# A nanobody against an antibiotic biosynthesis monooxygenase

A tryptophan stands out among the alanines and charged side chains of a helical patch on this target, an antibiotic biosynthesis monooxygenase from Hyphomicrobiales (possibly one domain of it). All structures and outcomes here are model predictions, untested by experiment.

Target sequence: MSEKEHEQTGPIFAAIRRGKVKPGTAEEFAARVKAGALPAMKKMDGFKAYFLVAGAEDTIIAVSLFTNKAVAETSTQTLMPWIKENLGPLLASPTEAIDGEVIVSDTA

Starting nanobody: QVQLQESGGGLVQAGGSLRLSCAASGSIEDFGFEGWYRQAPGKQREFVAISNGTFRASAGSVKGRFTISRDNAKNTVYLQMNSLEPEDTAVYYCNVYSGFDTYWGQGTQVTVSA

Modelled complex:
């Protein structure tokens, strides 16, 4: 257990996108995220963490954590053209946005 | 504006090797990522490999046989193709993400004979 786990300050904001990829495209989707989207987000002030989750039936969930809501909105708008061009073709349908403040967090 | 020029395609016997090159007009360290795709006649363009200089991955269909790499000093991206099969016959395209734009080369033909 880390002795530094209580150093969190301020509300973290989560930008969550849920959708489905076209069959057979999850590998390319993840590769494009790791190669392009993630490095771009890491250059943004206030980026905290990213998780890409694969679910059943080609479900994909992207969880991005930011210092606050304003940073999350700016970062999403900055990436939107890239996402539409490079991830959009791999999606079976438009994603659902499920955003909110993180009200409980803890690291192991 | 980024200009991309592929080279290294050609005719090769099954089991053989080729190395494709993709020369860029600007510094590839300024690029977000680069990749290789291929398209056989009558088929959709297919992902082959991707890299950003520290991360790389290949499609499952070519895993273990094809390797993407880059040479920052020469502003060139490579695709090393080993153990080629007739099913690898396609036009191969490199692509690069730079700034907020994606750039594509014109393609190079790879033909693998049985």
């Amino acid at each position: 257990m880390s002795e530094k786990e209580h150093e969190q300050t301020g509300p973290i904001f989560a930008a969550i996108r849920r959708g489905k990829v076209k069959p057979g495209t999850a590998e390319e989707f993840a590769a494009r995220v790791k190669a392009g989207a993630l490095p771009a987000m890491k250059k943004m002030d206030g980026f905290k963490a990213y998780f890409l989750v694969a679910g059943a039936e080609d479900t994909i969930i992207a969880v991005s954590l930011f210092t606050n809501k304003a940073v999350a909105e700016t970062s999403t708008q900055t990436l939107m053209p890239w996402i539409k061009e490079n991830l959009g073709p791999l999606l079976a349908s438009p994603t659902e946005a499920i955003d909110g403040e993180v009200i409980v967090s803890d690291t192991a | 504006q980024v200009q991309l020029q592929e080279s290294g395609g050609g005719l090769v016997q099954a089991g053989g090797s080729l190395r494709l090159s993709c020369a860029a007009s600007g510094s590839i360290e300024d690029f977000g990522f680069e990749g290789w795709y291929r398209q056989a006649p009558g088929k959709q363009r297919e992902f082959v490999a991707i890299s950003n200089g520290t991360f790389r991955a290949s499609a499952g269909s070519v895993k273990g046989r094809f390797t993407i790499s880059r040479d920052n000093a020469k502003n060139t991206v490579y695709l090393q193709m080993n153990s080629l099969e007739p099913e690898d016959t396609a036009v191969y395209y490199c692509n690069v993400y730079s700034g907020f734009d994606t750039y594509w080369g014109q393609g190079t033909q790879v033909t693998v004979s049985a």

Numbering is sequential along each chain, not by an antibody scheme. Every replacement is in the nanobody, and each mutant is built from and compared with the template, the best design so far.

## I50L, F55P, A59H

Q: What do these CDR2 replacements do?

A: Predicted affinity decreases sharply, and no reliable complex emerges. In the template, Ile50 and Phe55 cover the target's Ala31 and Ala35, while Ala59 grazes its Glu27. Proline may disrupt that cover, though the effects cannot be separated.

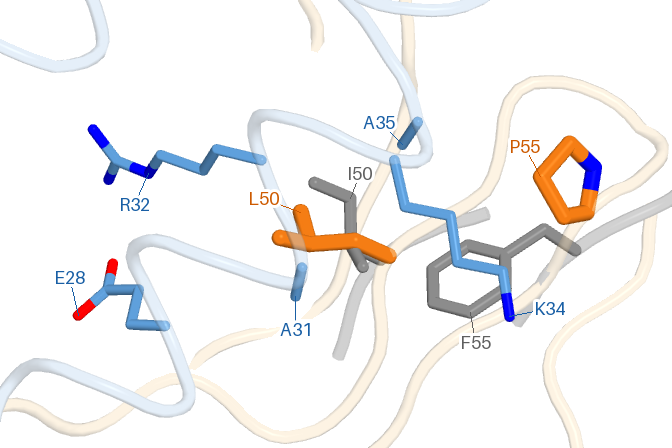
I50L and F55P near Ala31 and Ala35, with old side chains gray, new ones orange and target residues blue. In every panel, a dashed line is a polar contact in that particular model; some don't hold up in repeat predictions, and the text doesn't count them.

## N52G, S58Y

Q: How does this CDR2 pair fare?

A: It gives a far poorer predicted binder, with no dependable placement. Glycine cannot make Asn52's hydrogen bond to the target's Ala35 backbone, but the cause could instead be tyrosine crowding the spot beside target Glu27.

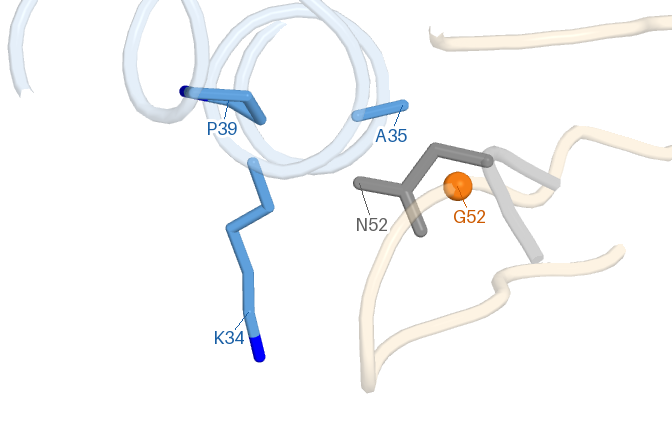
N52G on the template's pose, near target Lys34, Ala35 and Pro39.

## N52Q, F55W, T102S

Q: What follows from three chemically conservative replacements?

A: They are predicted to weaken binding greatly, leaving the complex uncertain. Glutamine and tryptophan may be too large beside the target's Ala35. Serine could also alter Thr102's hydrogen bond to target Glu85.

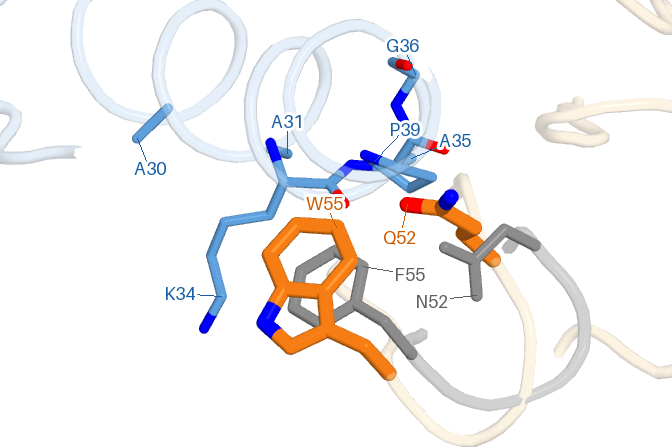
F55W and N52Q on the template's pose, near target Ala31, Lys34 and Ala35.

## F55H, A59N

Q: What happens with two more polar side chains in CDR2?

A: Predicted affinity falls steeply, and the model cannot settle on a complex. Histidine probably suits the target's alanine methyls and Lys34 carbon chain less well than phenylalanine, though Asn59 may contribute.

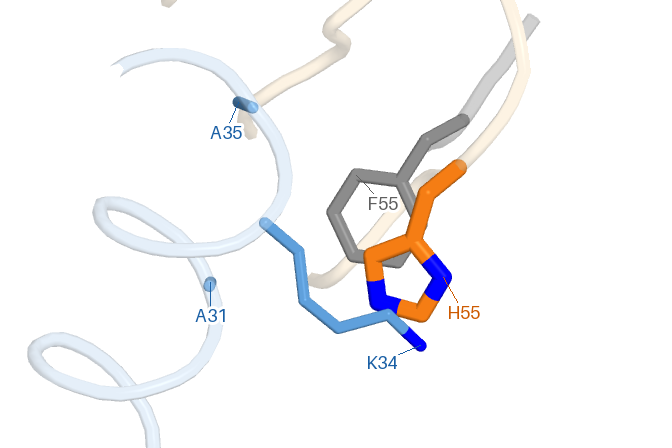
F55H on the template's pose, near target Ala31, Lys34 and Ala35.

## F33S, F55R, S58T

Q: How does a mutant with two phenylalanines replaced compare?

A: It is a much poorer predicted binder, without a trustworthy pose. It lacks the CDR1 ring that spans the target's Ala35, Gly36 and Trp82, and Arg55 may be repelled by target Lys34.

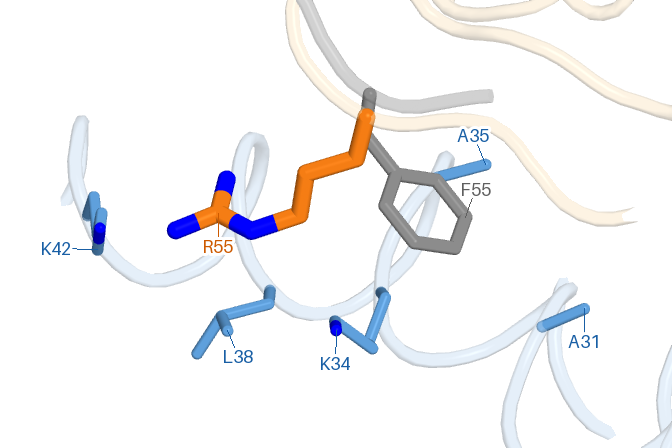
F55R on the template's pose, near target Ala31, Lys34 and Ala35.

## F55Y, G99A

Q: What do an added hydroxyl and methyl do?

A: Predicted affinity increases, and this mutant becomes the template. Tyr55 still lies against the target's Lys34 and Ala35, while Ala99 makes no lasting contact. The contacts do not explain the gain; alanine might steady CDR3.

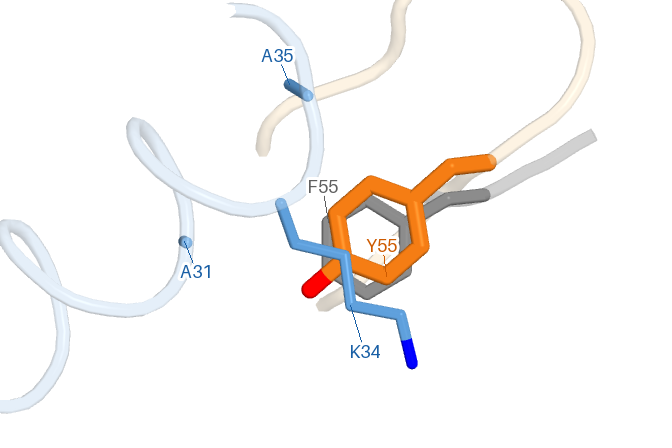
F55Y near target Ala31, Lys34 and Ala35.

## F33V, I50Y, A59L

Q: What comes of redistributing hydrophobic bulk?

A: Binding is predicted to weaken severely, with no credible pose. Phe33 reaches the target's Arg32, Ala35, Trp82 and Asn86, a long span for valine. Tyr50 and Leu59 may crowd the helix carrying Ala31 and Glu27.

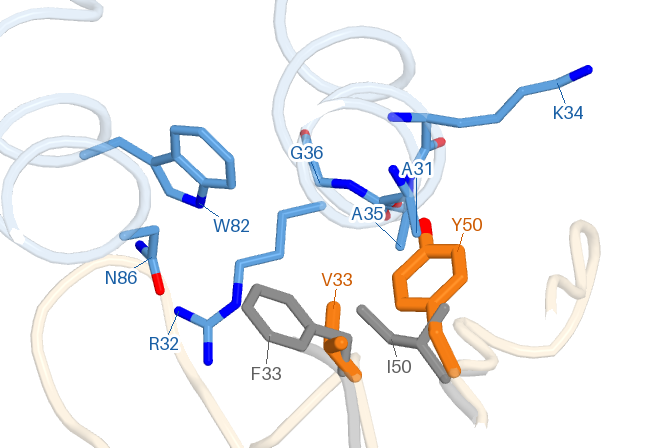
F33V and I50Y on the template's pose, near target Arg32, Ala35 and Trp82.

## S58K, Y97P

Q: What do lysine in CDR2 and proline in CDR3 do?

A: Predicted affinity decreases. Lys58 finds no steady partner, and Pro97 loses Tyr97's packing against the target's Trp82. The nanobody's Phe33 and Ile50 also lose contacts, suggesting a wider shift, perhaps from proline's constrained backbone.

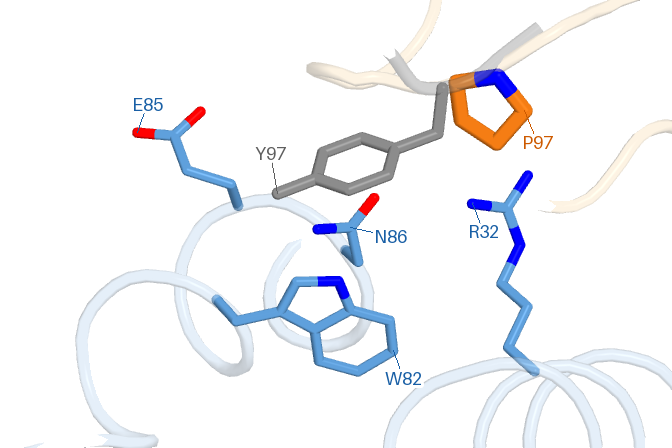
Y97P near target Arg32, Trp82, Glu85 and Asn86.

## F100R, D101V

Q: What happens when CDR3 becomes more positive?

A: The mutant is a better predicted binder and takes over as template. The old residues only brush the target's Glu85, and neither new one makes a stable contact. Less repulsion from that glutamate is a plausible but unproven reason.

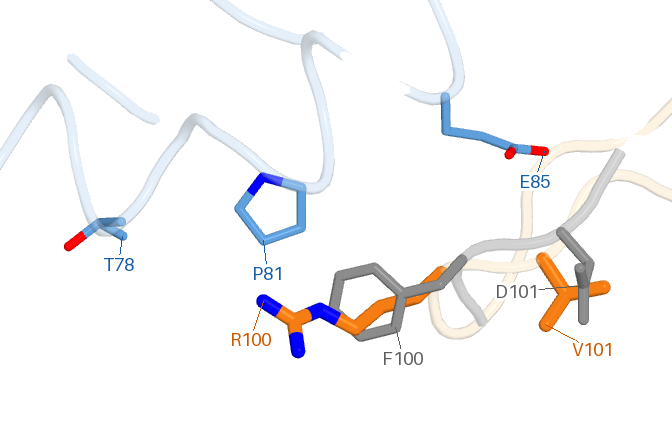
F100R and D101V near target Pro81 and Glu85.

## F33Y, I50L, S98G

Q: How do these replacements across three loops fare?

A: Predicted affinity is essentially unchanged, so the template stays. Tyr33 hydrogen-bonds to the target's Asn86 and adds packing on Arg32 and Gly36, but Leu50 loses Ala35 and Gly98 has no steady contact. Gains and losses may cancel.

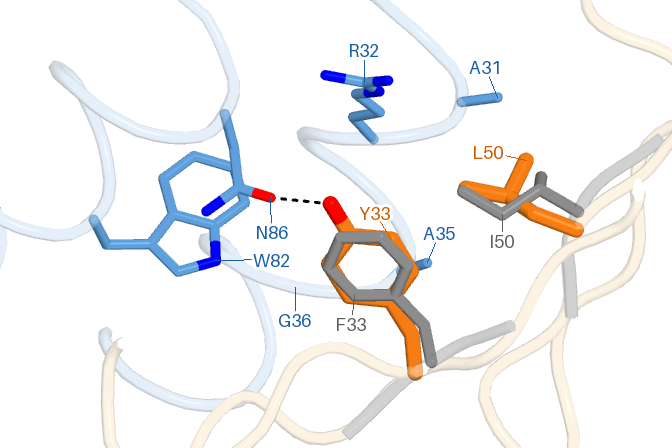
F33Y and I50L near target Arg32, Ala35 and Asn86.

## F33T, Y97T

Q: What if two aromatic rings become threonines?

A: The mutant is a comparable predicted binder and is not kept. Both positions lose the target's Trp82, but CDR3 appears to compensate: Ala99 meets Trp82, Arg100 meets Pro81, and Ser98's backbone hydrogen-bonds to Asn86.

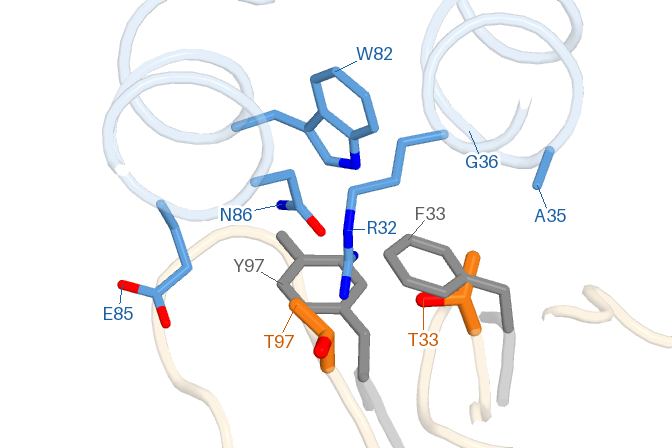
F33T and Y97T near target Ala35, Trp82 and Asn86.

## F33V, Y55F, N95F

Q: What does this hydrophobic trio do?

A: Predicted affinity drops heavily, and the pose is unresolved. Position 33 has tolerated the similarly small threonine, and Phe55 restores the starting residue. Suspicion therefore falls on Phe95, which may crowd the target's Arg32.

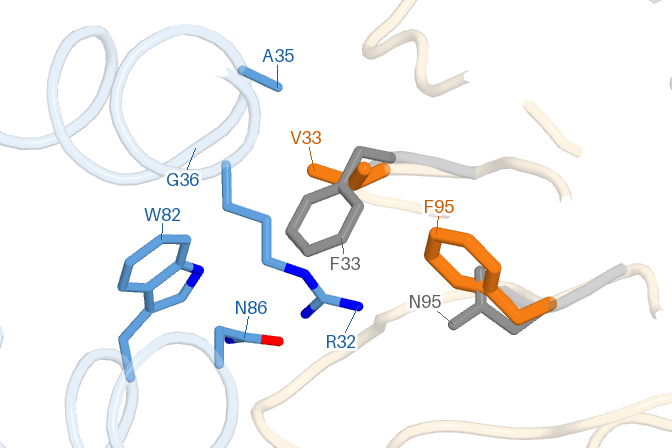
F33V and N95F on the template's pose, near target Arg32, Ala35 and Trp82.

## I50L, A59L, Y97G

Q: How do two leucines and a glycine compare?

A: They make a far poorer predicted binder that cannot be placed reliably. Leu50 has been tolerated, so likelier causes are bulk at 59, near the target's Glu27, or a loosened CDR3 beside its Trp82.

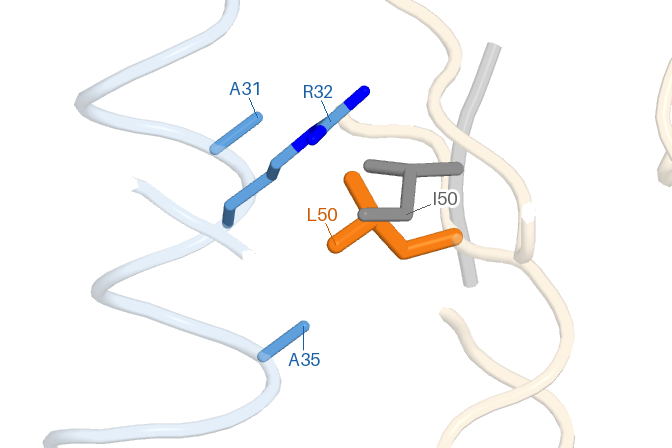
I50L near target Ala31, Arg32 and Ala35.

## Y55D, A59Y

Q: What follows from this exchange in CDR2?

A: It is predicted to weaken binding drastically, leaving no convincing complex. Aspartate could attract the target's Lys34 but offers little cover for Ala31 and Ala35. Tyr59 may be too bulky as well.

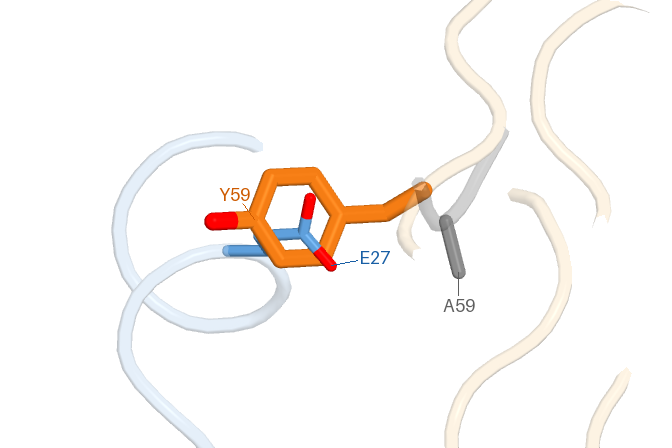
A59Y on the template's pose, near target Glu27.

## N52G, T102R

Q: What do a smaller residue 52 and a charged residue 102 do?

A: Predicted affinity holds level, and the template remains. Gly52 loses the hydrogen bond to the target's Ala35, so that bond seems dispensable here. Arg102 bonds to target Asn86 instead of Glu85 but approaches the like-charged Arg32. The nanobody's Tyr97 picks up Glu85, perhaps compensating.

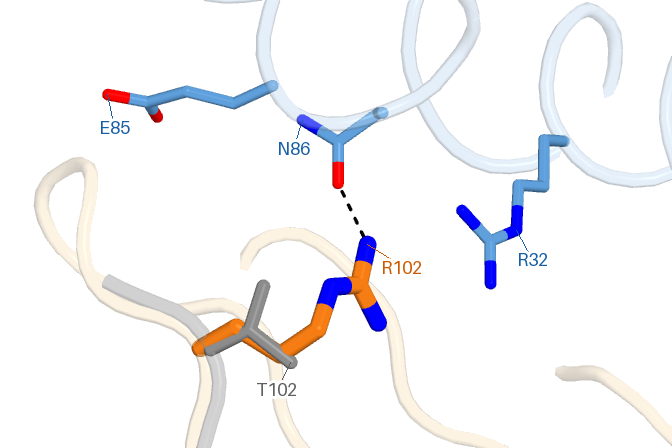
T102R near target Arg32, Glu85 and Asn86.

## F33Q, N52L, Y97H

Q: How does this mutant of all three loops fare?

A: Predicted affinity decreases greatly, with no well-defined complex. Leucine puts nonpolar bulk where Asn52 meets the backbone of the target's Ala35, while both residues packing on its Trp82 turn more polar. Any of these could matter.

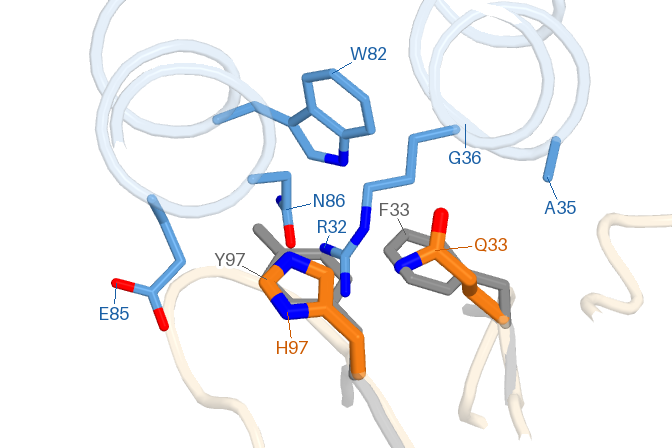
F33Q and Y97H on the template's pose, near target Ala35, Trp82 and Asn86.

## F33Y, Y97N, S98G

Q: What happens when F33Y and S98G accompany Y97N?

A: Together they are predicted to strengthen binding, giving a new template. Tyr33 and the Gly98 backbone both hydrogen-bond to the target's Asn86, which Asn97 merely brushes, and Arg100 rests against target Pro81. The earlier mutant with Tyr97 and Leu50 lacked the Gly98 bond, so a smaller residue 97 may let CDR3 settle closer.

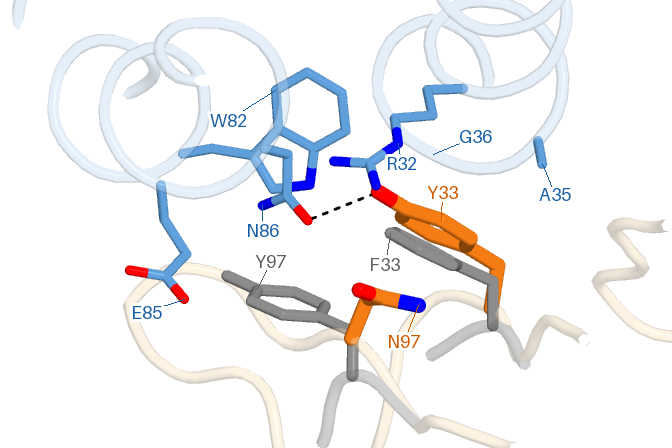
F33Y and Y97N near target Arg32, Trp82 and Asn86.

## Y55G, A99G

Q: What do two glycines do?

A: The result is a much poorer predicted binder. Gly55 no longer covers the target's Ala31, Lys34 and Ala35, probably a major loss. Gly99 trades a backbone hydrogen bond with Trp82 for one with Asn86. Asn97 also bonds to Asn86, but Gly98 lets go, suggesting a rearranged loop.

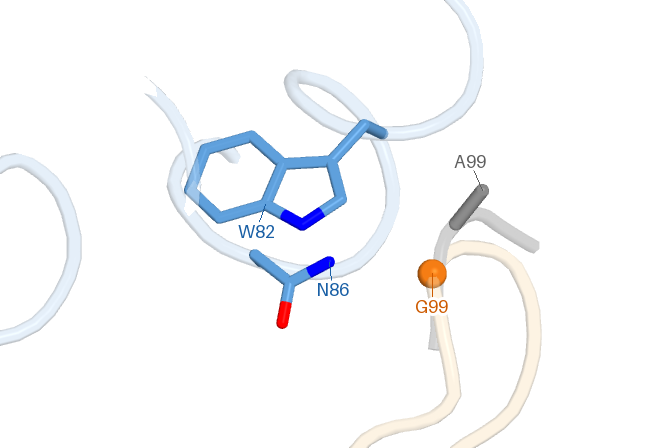
A99G near target Trp82 and Asn86.

## What the target wants

The best design carries F33Y, F55Y, Y97N, S98G, G99A, F100R and D101V. It is a far better predicted binder than the start, with a confidently modelled interface.

Final nanobody: QVQLQESGGGLVQAGGSLRLSCAASGSIEDFGYEGWYRQAPGKQREFVAISNGTYRASAGSVKGRFTISRDNAKNTVYLQMNSLEPEDTAVYYCNVNGARVTYWGQGTQVTVSA

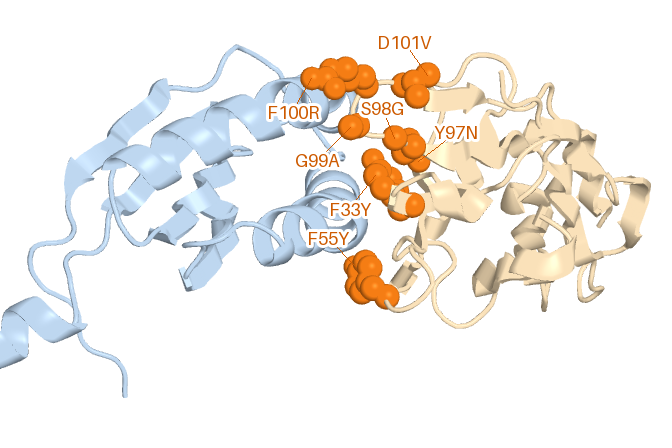
The final complex, with the target pale blue, the nanobody pale orange and side chains that differ from the start as orange spheres.

The predictions favor nonpolar cover for the target's Ala31 and Ala35: isoleucine or leucine at nanobody position 50 and tyrosine at 55, with Asn52 bonding to the helix backbone. Tyr33 bridges both helices, packing on Trp82 and hydrogen-bonding to Asn86. In the framework, which is never varied, Tyr37 bonds to target Glu28 and Arg32, Phe47 packs alongside, and Gly60's backbone bonds to Glu27.

In CDR3 they favor small residues at 97 to 99, with backbone bonds to the target's Asn86 and Trp82, followed by Arg100 against Pro81, an uncharged 101 and Thr102 bonding to Glu85.

They disfavor anything but tyrosine or phenylalanine among the residues tried at 55, larger side chains at 52, 58, 59 or 95, and proline or glycine at 97. Because every mutant combines replacements, each preference remains an inference.